# Designing a minibinder against Roseibium GpW

This site on the GpW protein of Roseibium posed a mixed chemical problem. Its helical leucines offered a greasy surface, but they lay among lysines and arginines whose charged tips need water or a polar partner. A loop tryptophan presented another large group to cover.

Target sequence: MTVSTMIDIGGELVDLTKPCDMVLALKKQRLLVSLGKSVLIIRLGSEEVTYNRANLAKLDALIAEYQTGCDRASGNIKRGRARSIRWV

Starting binder, 89 residues: GHGGSGDDKVLLAGFAKAMMRSIDRLMKIKKKLKARAAAAKSPKKAAKKARKRLRRLAERDLDRIIRKYPRMARKHPEASRLFLDIVLQ

Folding the sequences together gives this model.
Amino acid sequence: MTVSTMIDIGGELVDLTKPCDMVLALKKQRLLVSLGKSVLIIRLGSEEVTYNRANLAKLDALIAEYQTGCDRASGNIKRGRARSIRWV
Amino acid sequence: GHGGSGDDKVLLAGFAKAMMRSIDRLMKIKKKLKARAAAAKSPKKAAKKARKRLRRLAERDLDRIIRKYPRMARKHPEASRLFLDIVLQ
Repeated sequence: MTVSTMIDIGGELVDLTKPCDMVLALKKQRLLVSLGKSVLIIRLGSEEVTYNRANLAKLDALIAEYQTGCDRASGNIKRGRARSIRWV
Repeated sequence: GHGGSGDDKVLLAGFAKAMMRSIDRLMKIKKKLKARAAAAKSPKKAAKKARKRLRRLAERDLDRIIRKYPRMARKHPEASRLFLDIVLQ
């Protein structure tokens, strides 16, 4: 049986295997939570996690993990001669 | 009457809406600029110029939002940082 890799981030479906897309969606939600919008609900399979101002550190840690993955996926892992363009 | 608390909720909603609308617009511009840079004769140089242009556009939008909602920008100082992080990552 194939399990879906789509995660619901505040009503937006994102492919969790694409760390750069995850970072963007999570940061948009982080902005909304920081402004006092009510809550962020993230759903993956049977798991549901709610973020509000009281547990933002956990959301920031999750963003950091996906940011590292995004940096690696976009070629910021610089071994050897070839490098991917990121933004400079 | 509302004693400023209701006004803050309206101002916060406007501030958040302005930021999210600007982010959505800037991300569309970012996508176009990245595609154009990838197709250029010197993609690395073109990407560097495209990022500088995107940063200027983002800073102009952010300045306009801050001028319209100065109390909310002061009350939520990390919102400006997050705005730029989202657009310029």

All structures and outcomes here were computed, not measured. Each mutant was made from, and compared with, the best design so far, called the parent. All swaps were in the binder.

## Met20→Tyr

Met20→Tyr, in helix 1, was predicted to be neutral, and the parent stayed. Methionine lay against target Lys28 and Leu32. Tyrosine kept both contacts and added a hydrogen bond to the backbone of that lysine, so the ring apparently fitted without offering a net gain.

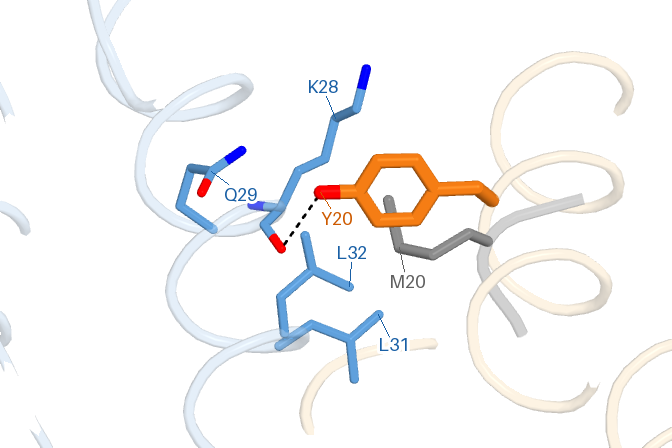
Met20→Tyr, with the old side chain in gray, the new one in orange, and target Lys28, Gln29, Leu31 and Leu32 in blue. Only one of the repeated predictions is pictured each time, with dashes for its possible hydrogen bonds; the text goes by what most predictions agree on, which may be fewer bonds.

## Ala79→Met

Computed binding went down sharply with Ala79→Met in helix 4. The alanine only grazed target Leu31 and Leu35, and the mutant could not be placed reliably on the target. Light contact need not mean spare room: methionine may have been too long for the gap.

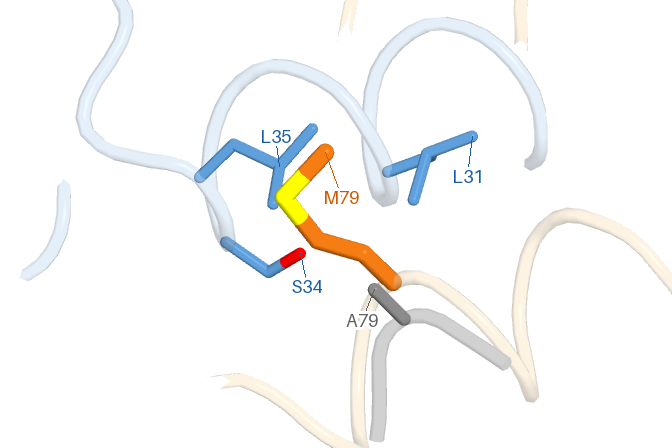
Ala79→Met, overlaid on the parent's pose, with target Leu31, Ser34 and Leu35.

## Lys48→Arg

The helix 2 swap Lys48→Arg was expected to hurt. Lysine had rested against target Val88, whereas the mutant had no dependable binding arrangement. Since the charge was preserved, arginine's broader tip may have been the difficulty.

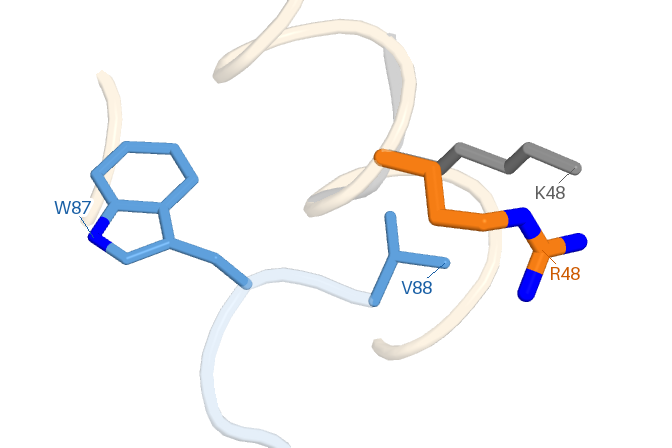
Lys48→Arg, overlaid on the parent's pose, with target Trp87 and Val88.

## Leu82→Val

Leu82→Val, in helix 4, was predicted to weaken binding greatly. Leucine had covered target Leu31, and with valine the complex became uncertain. Valine is shorter and less suited to helices, so it could have cost both reach and local stability.

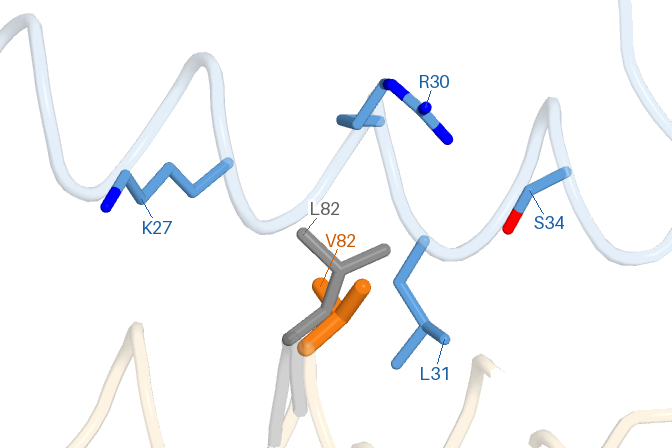
Leu82→Val beside target Lys27, Arg30, Leu31 and Ser34.

## Met19→Val

In helix 1, Met19→Val was predicted to be strongly deleterious. Methionine had also pressed against target Leu31, and no trustworthy placement emerged without it. Reaching that leucine probably required a longer, more flexible chain than valine's.

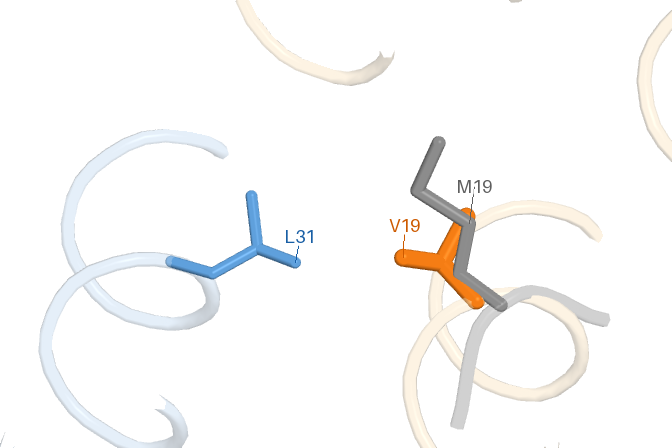
Met19→Val beside target Leu31.

## Gln89→Asn

Computed binding went up with Gln89→Asn at the binder's C-terminus, and this mutant became the parent. Glutamine's backbone hydrogen bond with target Trp87 gave way to faint contacts with target Lys27 and Gln67. Elsewhere, binder Met20 gained contact with target Leu31, and binder Ile23 with target Lys28. The shorter amide may have helped indirectly, by letting helix 1 settle against the target.

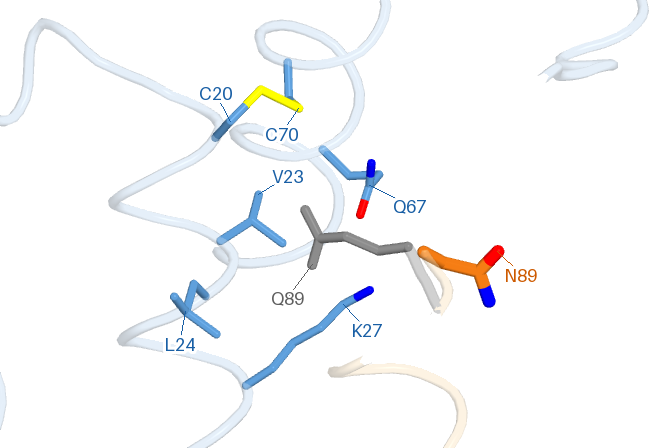
Gln89→Asn with target residues including Leu24, Lys27 and Gln67.

## Asn89→Arg

At the same loop position, Asn89→Arg was expected to hurt badly. Asparagine had brushed target Lys27 and Gln67, while arginine left the binding mode unresolved. A long, positive side chain may have been repelled by that lysine.

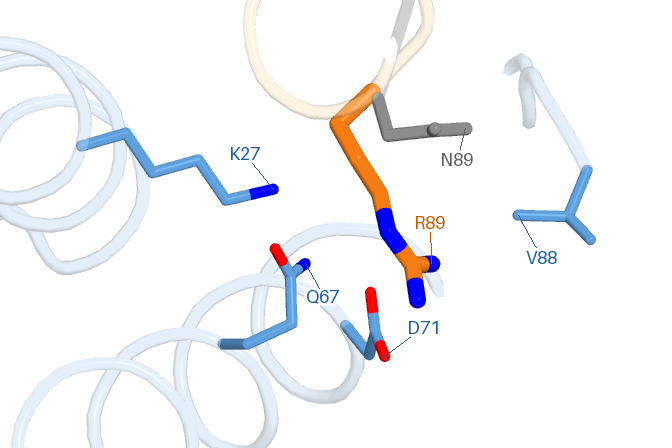
Asn89→Arg with target Lys27, Gln67, Asp71 and Val88.

## Leu12→Ile/Ala16→Phe/Glu78→Ser

Together, Leu12→Ile/Ala16→Phe/Glu78→Ser were predicted to weaken binding substantially. In helix 1, Ile12 kept leucine's contact with target Leu35, and Phe16 spread across target Leu31, Leu32 and Leu35, where alanine had made little contact. In helix 4, Ser78 still skimmed target Ser34 but lost glutamate's slight contact with target Arg30.

Binder His76, Ala79 and Leu82 gained contacts, but binder Met20 left target Leu32, and binder Ile23 and Ile86 left target Lys28. The phenyl ring may have disturbed this packing, although no swap was tested alone.

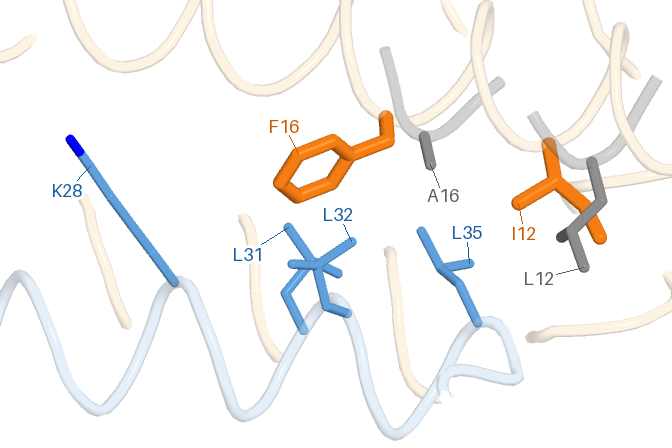
Leu12→Ile/Ala16→Phe with target Lys28, Leu31, Leu32 and Leu35.

## Arg51→Lys

With Arg51→Lys in helix 2, computed binding went down steeply. Both side chains lay against target Trp87, though binder Ile86 lost its contact with target Lys28. Arginine's flat guanidinium group may suit the indole ring better, but the contacts hardly explained so large a drop.

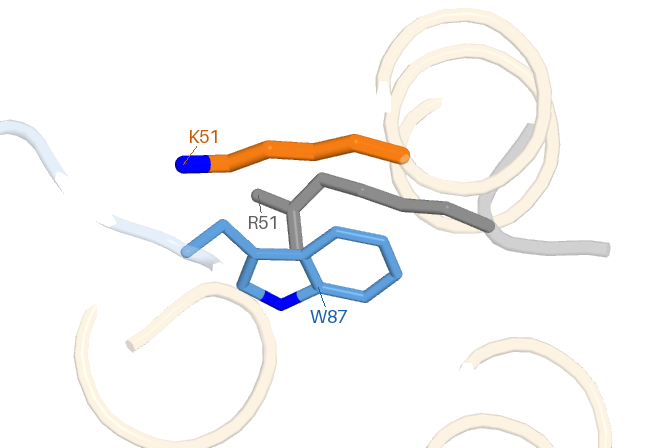
Arg51→Lys beside target Trp87.

## Met27→Gln

Met27→Gln, in helix 1, was predicted to strengthen binding and was carried forward. Glutamine leaned on target Leu24 just as methionine had, so the contacts did not explain the gain. One possibility is that an amide tip suited a partly exposed position.

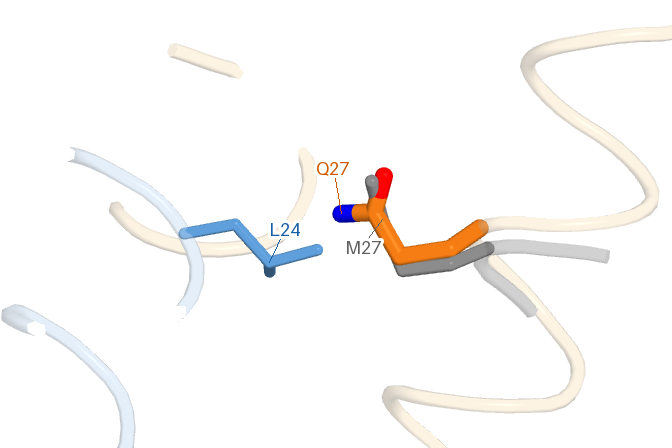
Met27→Gln beside target Leu24.

## Met20→Pro

Met20→Pro was predicted to be deleterious. In this parent, methionine spanned target Lys28, Leu31 and Leu32, whereas proline just reached the last of them. Proline also lacks the backbone NH needed for helical hydrogen bonding. Given the earlier tolerance of tyrosine, the position seemed to need bulk and an intact helix more than methionine itself.

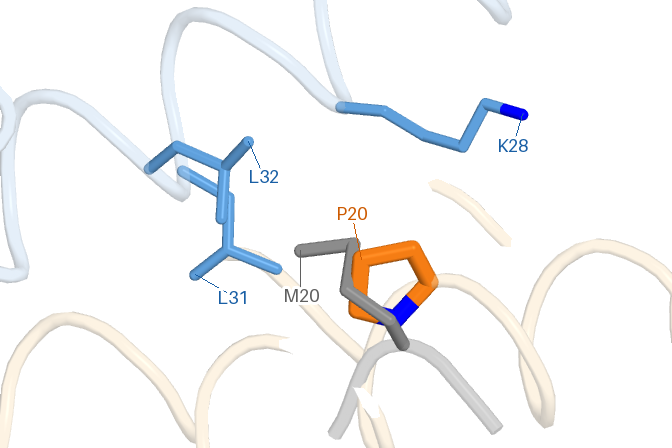
Met20→Pro with target Lys28, Leu31 and Leu32.

## Leu12→Trp/Gln27→Phe/Ala50→Val

The combination Leu12→Trp/Gln27→Phe/Ala50→Val was expected to hurt severely. Binder Trp12 kept the contact with target Leu35, hydrogen-bonded to its backbone, and also reached target Leu32 and Lys37. Binder Phe27 stayed on target Leu24, while Val50 in helix 2 lost alanine's contact with target Trp87. The binder also shifted on the target, perhaps to accommodate the added bulk, but the loss could not be assigned to one swap.

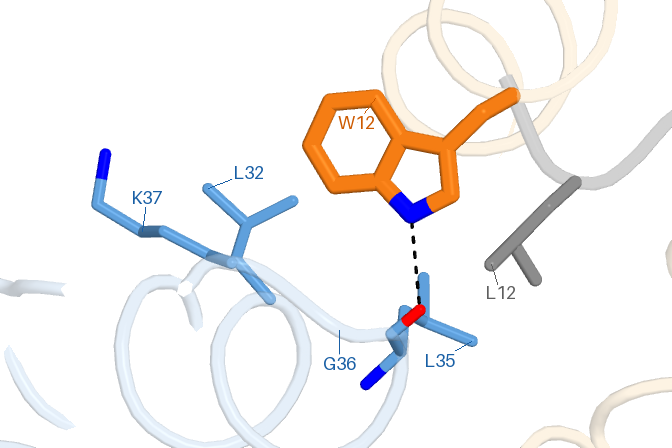
Leu12→Trp with target Leu32, Leu35, Gly36 and Lys37.

## Arg21→Lys

Arg21→Lys left computed binding essentially unchanged and was not kept. Neither side chain at this helix 1 position made lasting contact with the target, which probably explains why exchanging one positive residue for another mattered so little.

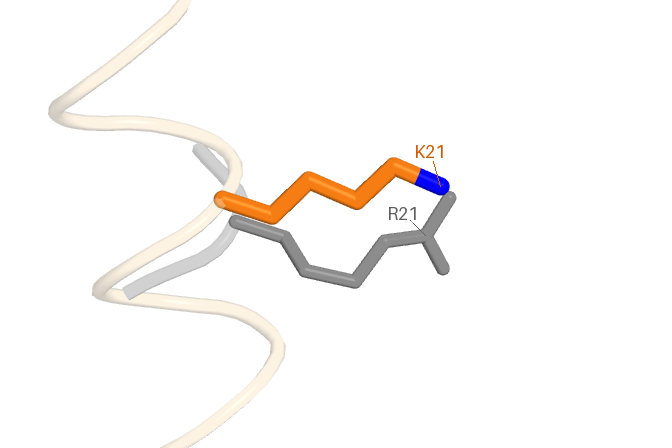
Arg21→Lys, with no target residue near enough to be drawn.

## Asp24→Leu

Asp24→Leu, also in helix 1, was predicted to be neutral, so the parent retained aspartate. The swap removed a salt bridge to target Lys28, and leucine found no steady partner. The bridge may have contributed little, as is common when water competes for both charges.

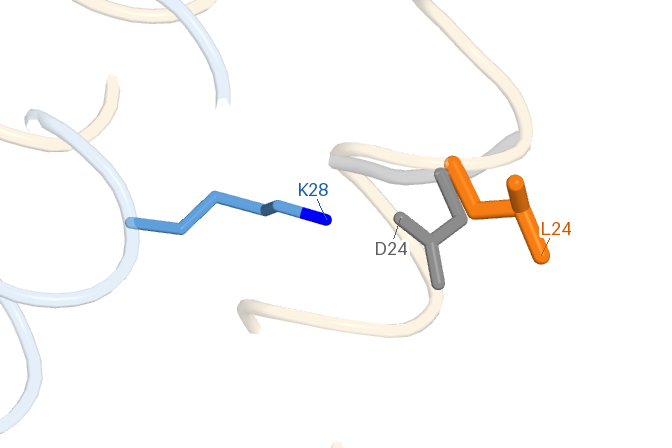
Asp24→Leu beside target Lys28.

## Ala16→Asp/Ile23→Glu/Pro43→Gly

Computed binding went far down with Ala16→Asp/Ile23→Glu/Pro43→Gly. In the parent's helix 1, Ala16 lightly touched target Leu32 and Leu35, and Ile23 lay along target Lys28. Binder Pro43, in helix 2, had no stable contact. The mutant gave no reliable complex. Placing carboxylates against a greasy surface is a plausible cause, though the three swaps were not separated.

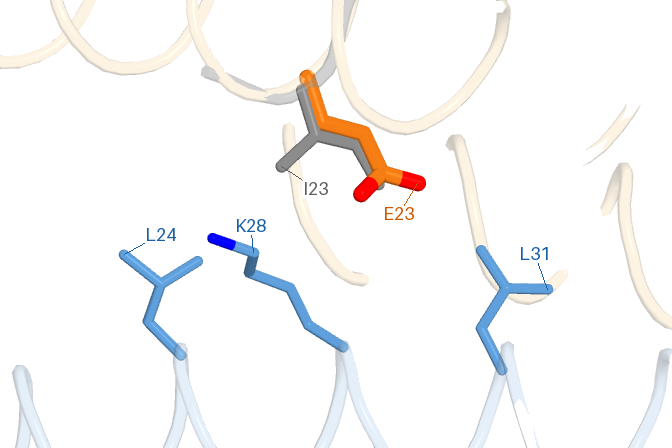
Ile23→Glu, overlaid on the parent's pose, with target Leu24, Lys28 and Leu31.

## Leu12→Ala/Phe15→Met/Lys28→Arg

The helix 1 swaps Leu12→Ala/Phe15→Met/Lys28→Arg were predicted to be beneficial, and all were kept. Binder Leu12 and Phe15 had sat against target Leu35, which their replacements only grazed. Binder position 28 had no persistent contact before or after. Meanwhile, binder Ala79 closed onto target Leu35. Trimming helix 1 may have let helix 4 approach more closely, but the gain belonged to the set as a whole.

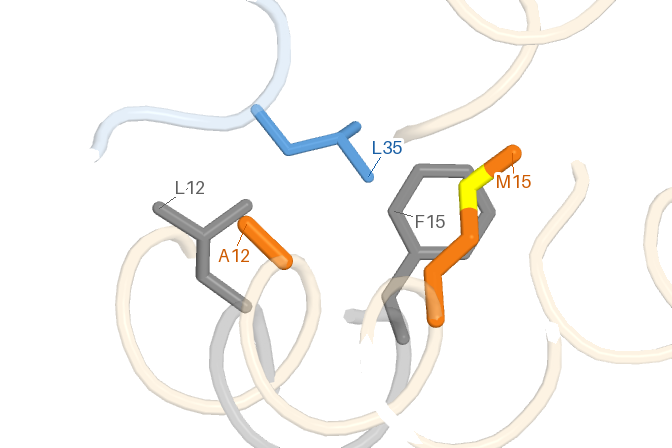
Leu12→Ala/Phe15→Met beside target Leu35.

## Leu12→Ala/Phe15→Met/Met27→Gln/Lys28→Arg/Gln89→Asn

The best design carried these five swaps. It was predicted to bind far better than the starting binder, and its interface was modelled with confidence.

Final sequence: GHGGSGDDKVLAAGMAKAMMRSIDRLQRIKKKLKARAAAAKSPKKAAKKARKRLRRLAERDLDRIIRKYPRMARKHPEASRLFLDIVLN

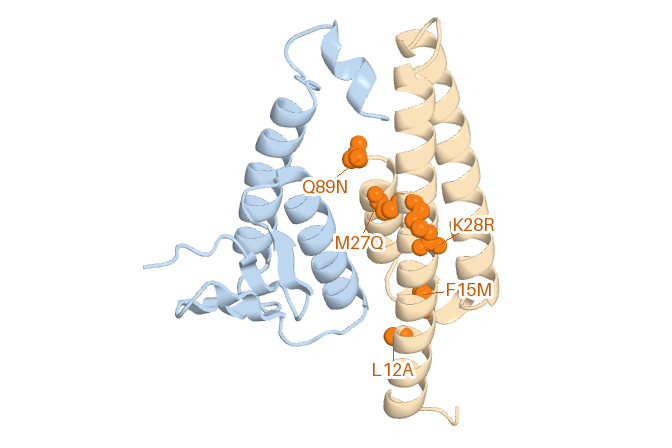
The final complex, with the target in pale blue, the binder in pale orange, and side chains that differ from the start as orange spheres.

## What the predictions favored

The predictions favored a close hydrophobic fit around target Leu31, supplied by binder Met19, Met20, Leu82 and Ile86, with binder Ile23 along target Lys28. Binder positions 19 and 82 preferred their longer chains to valine, and position 20 accepted tyrosine but not proline. Near target Leu35, binder position 79 favored a small alanine over methionine, while binder His76 touched that leucine and hydrogen-bonded to the backbone of target Ser34.

Target Trp87 formed a second patch, held by binder Lys34, Ala50 and Arg51. Preserving charge was not enough at binder Arg51 or nearby Lys48. Neutral amides were favored at two other binder positions, glutamine at 27 and asparagine at 89. Binder Asp24, Glu78 and Asp85 formed salt bridges with target Lys28, Arg30 and Lys27, respectively, although the first appeared dispensable.

The predictions argued against arginine at the binder's C-terminus and, less certainly because the swaps came in groups, against adding bulk or acids beside the target's leucines. Extra contacts alone did not ensure better computed binding.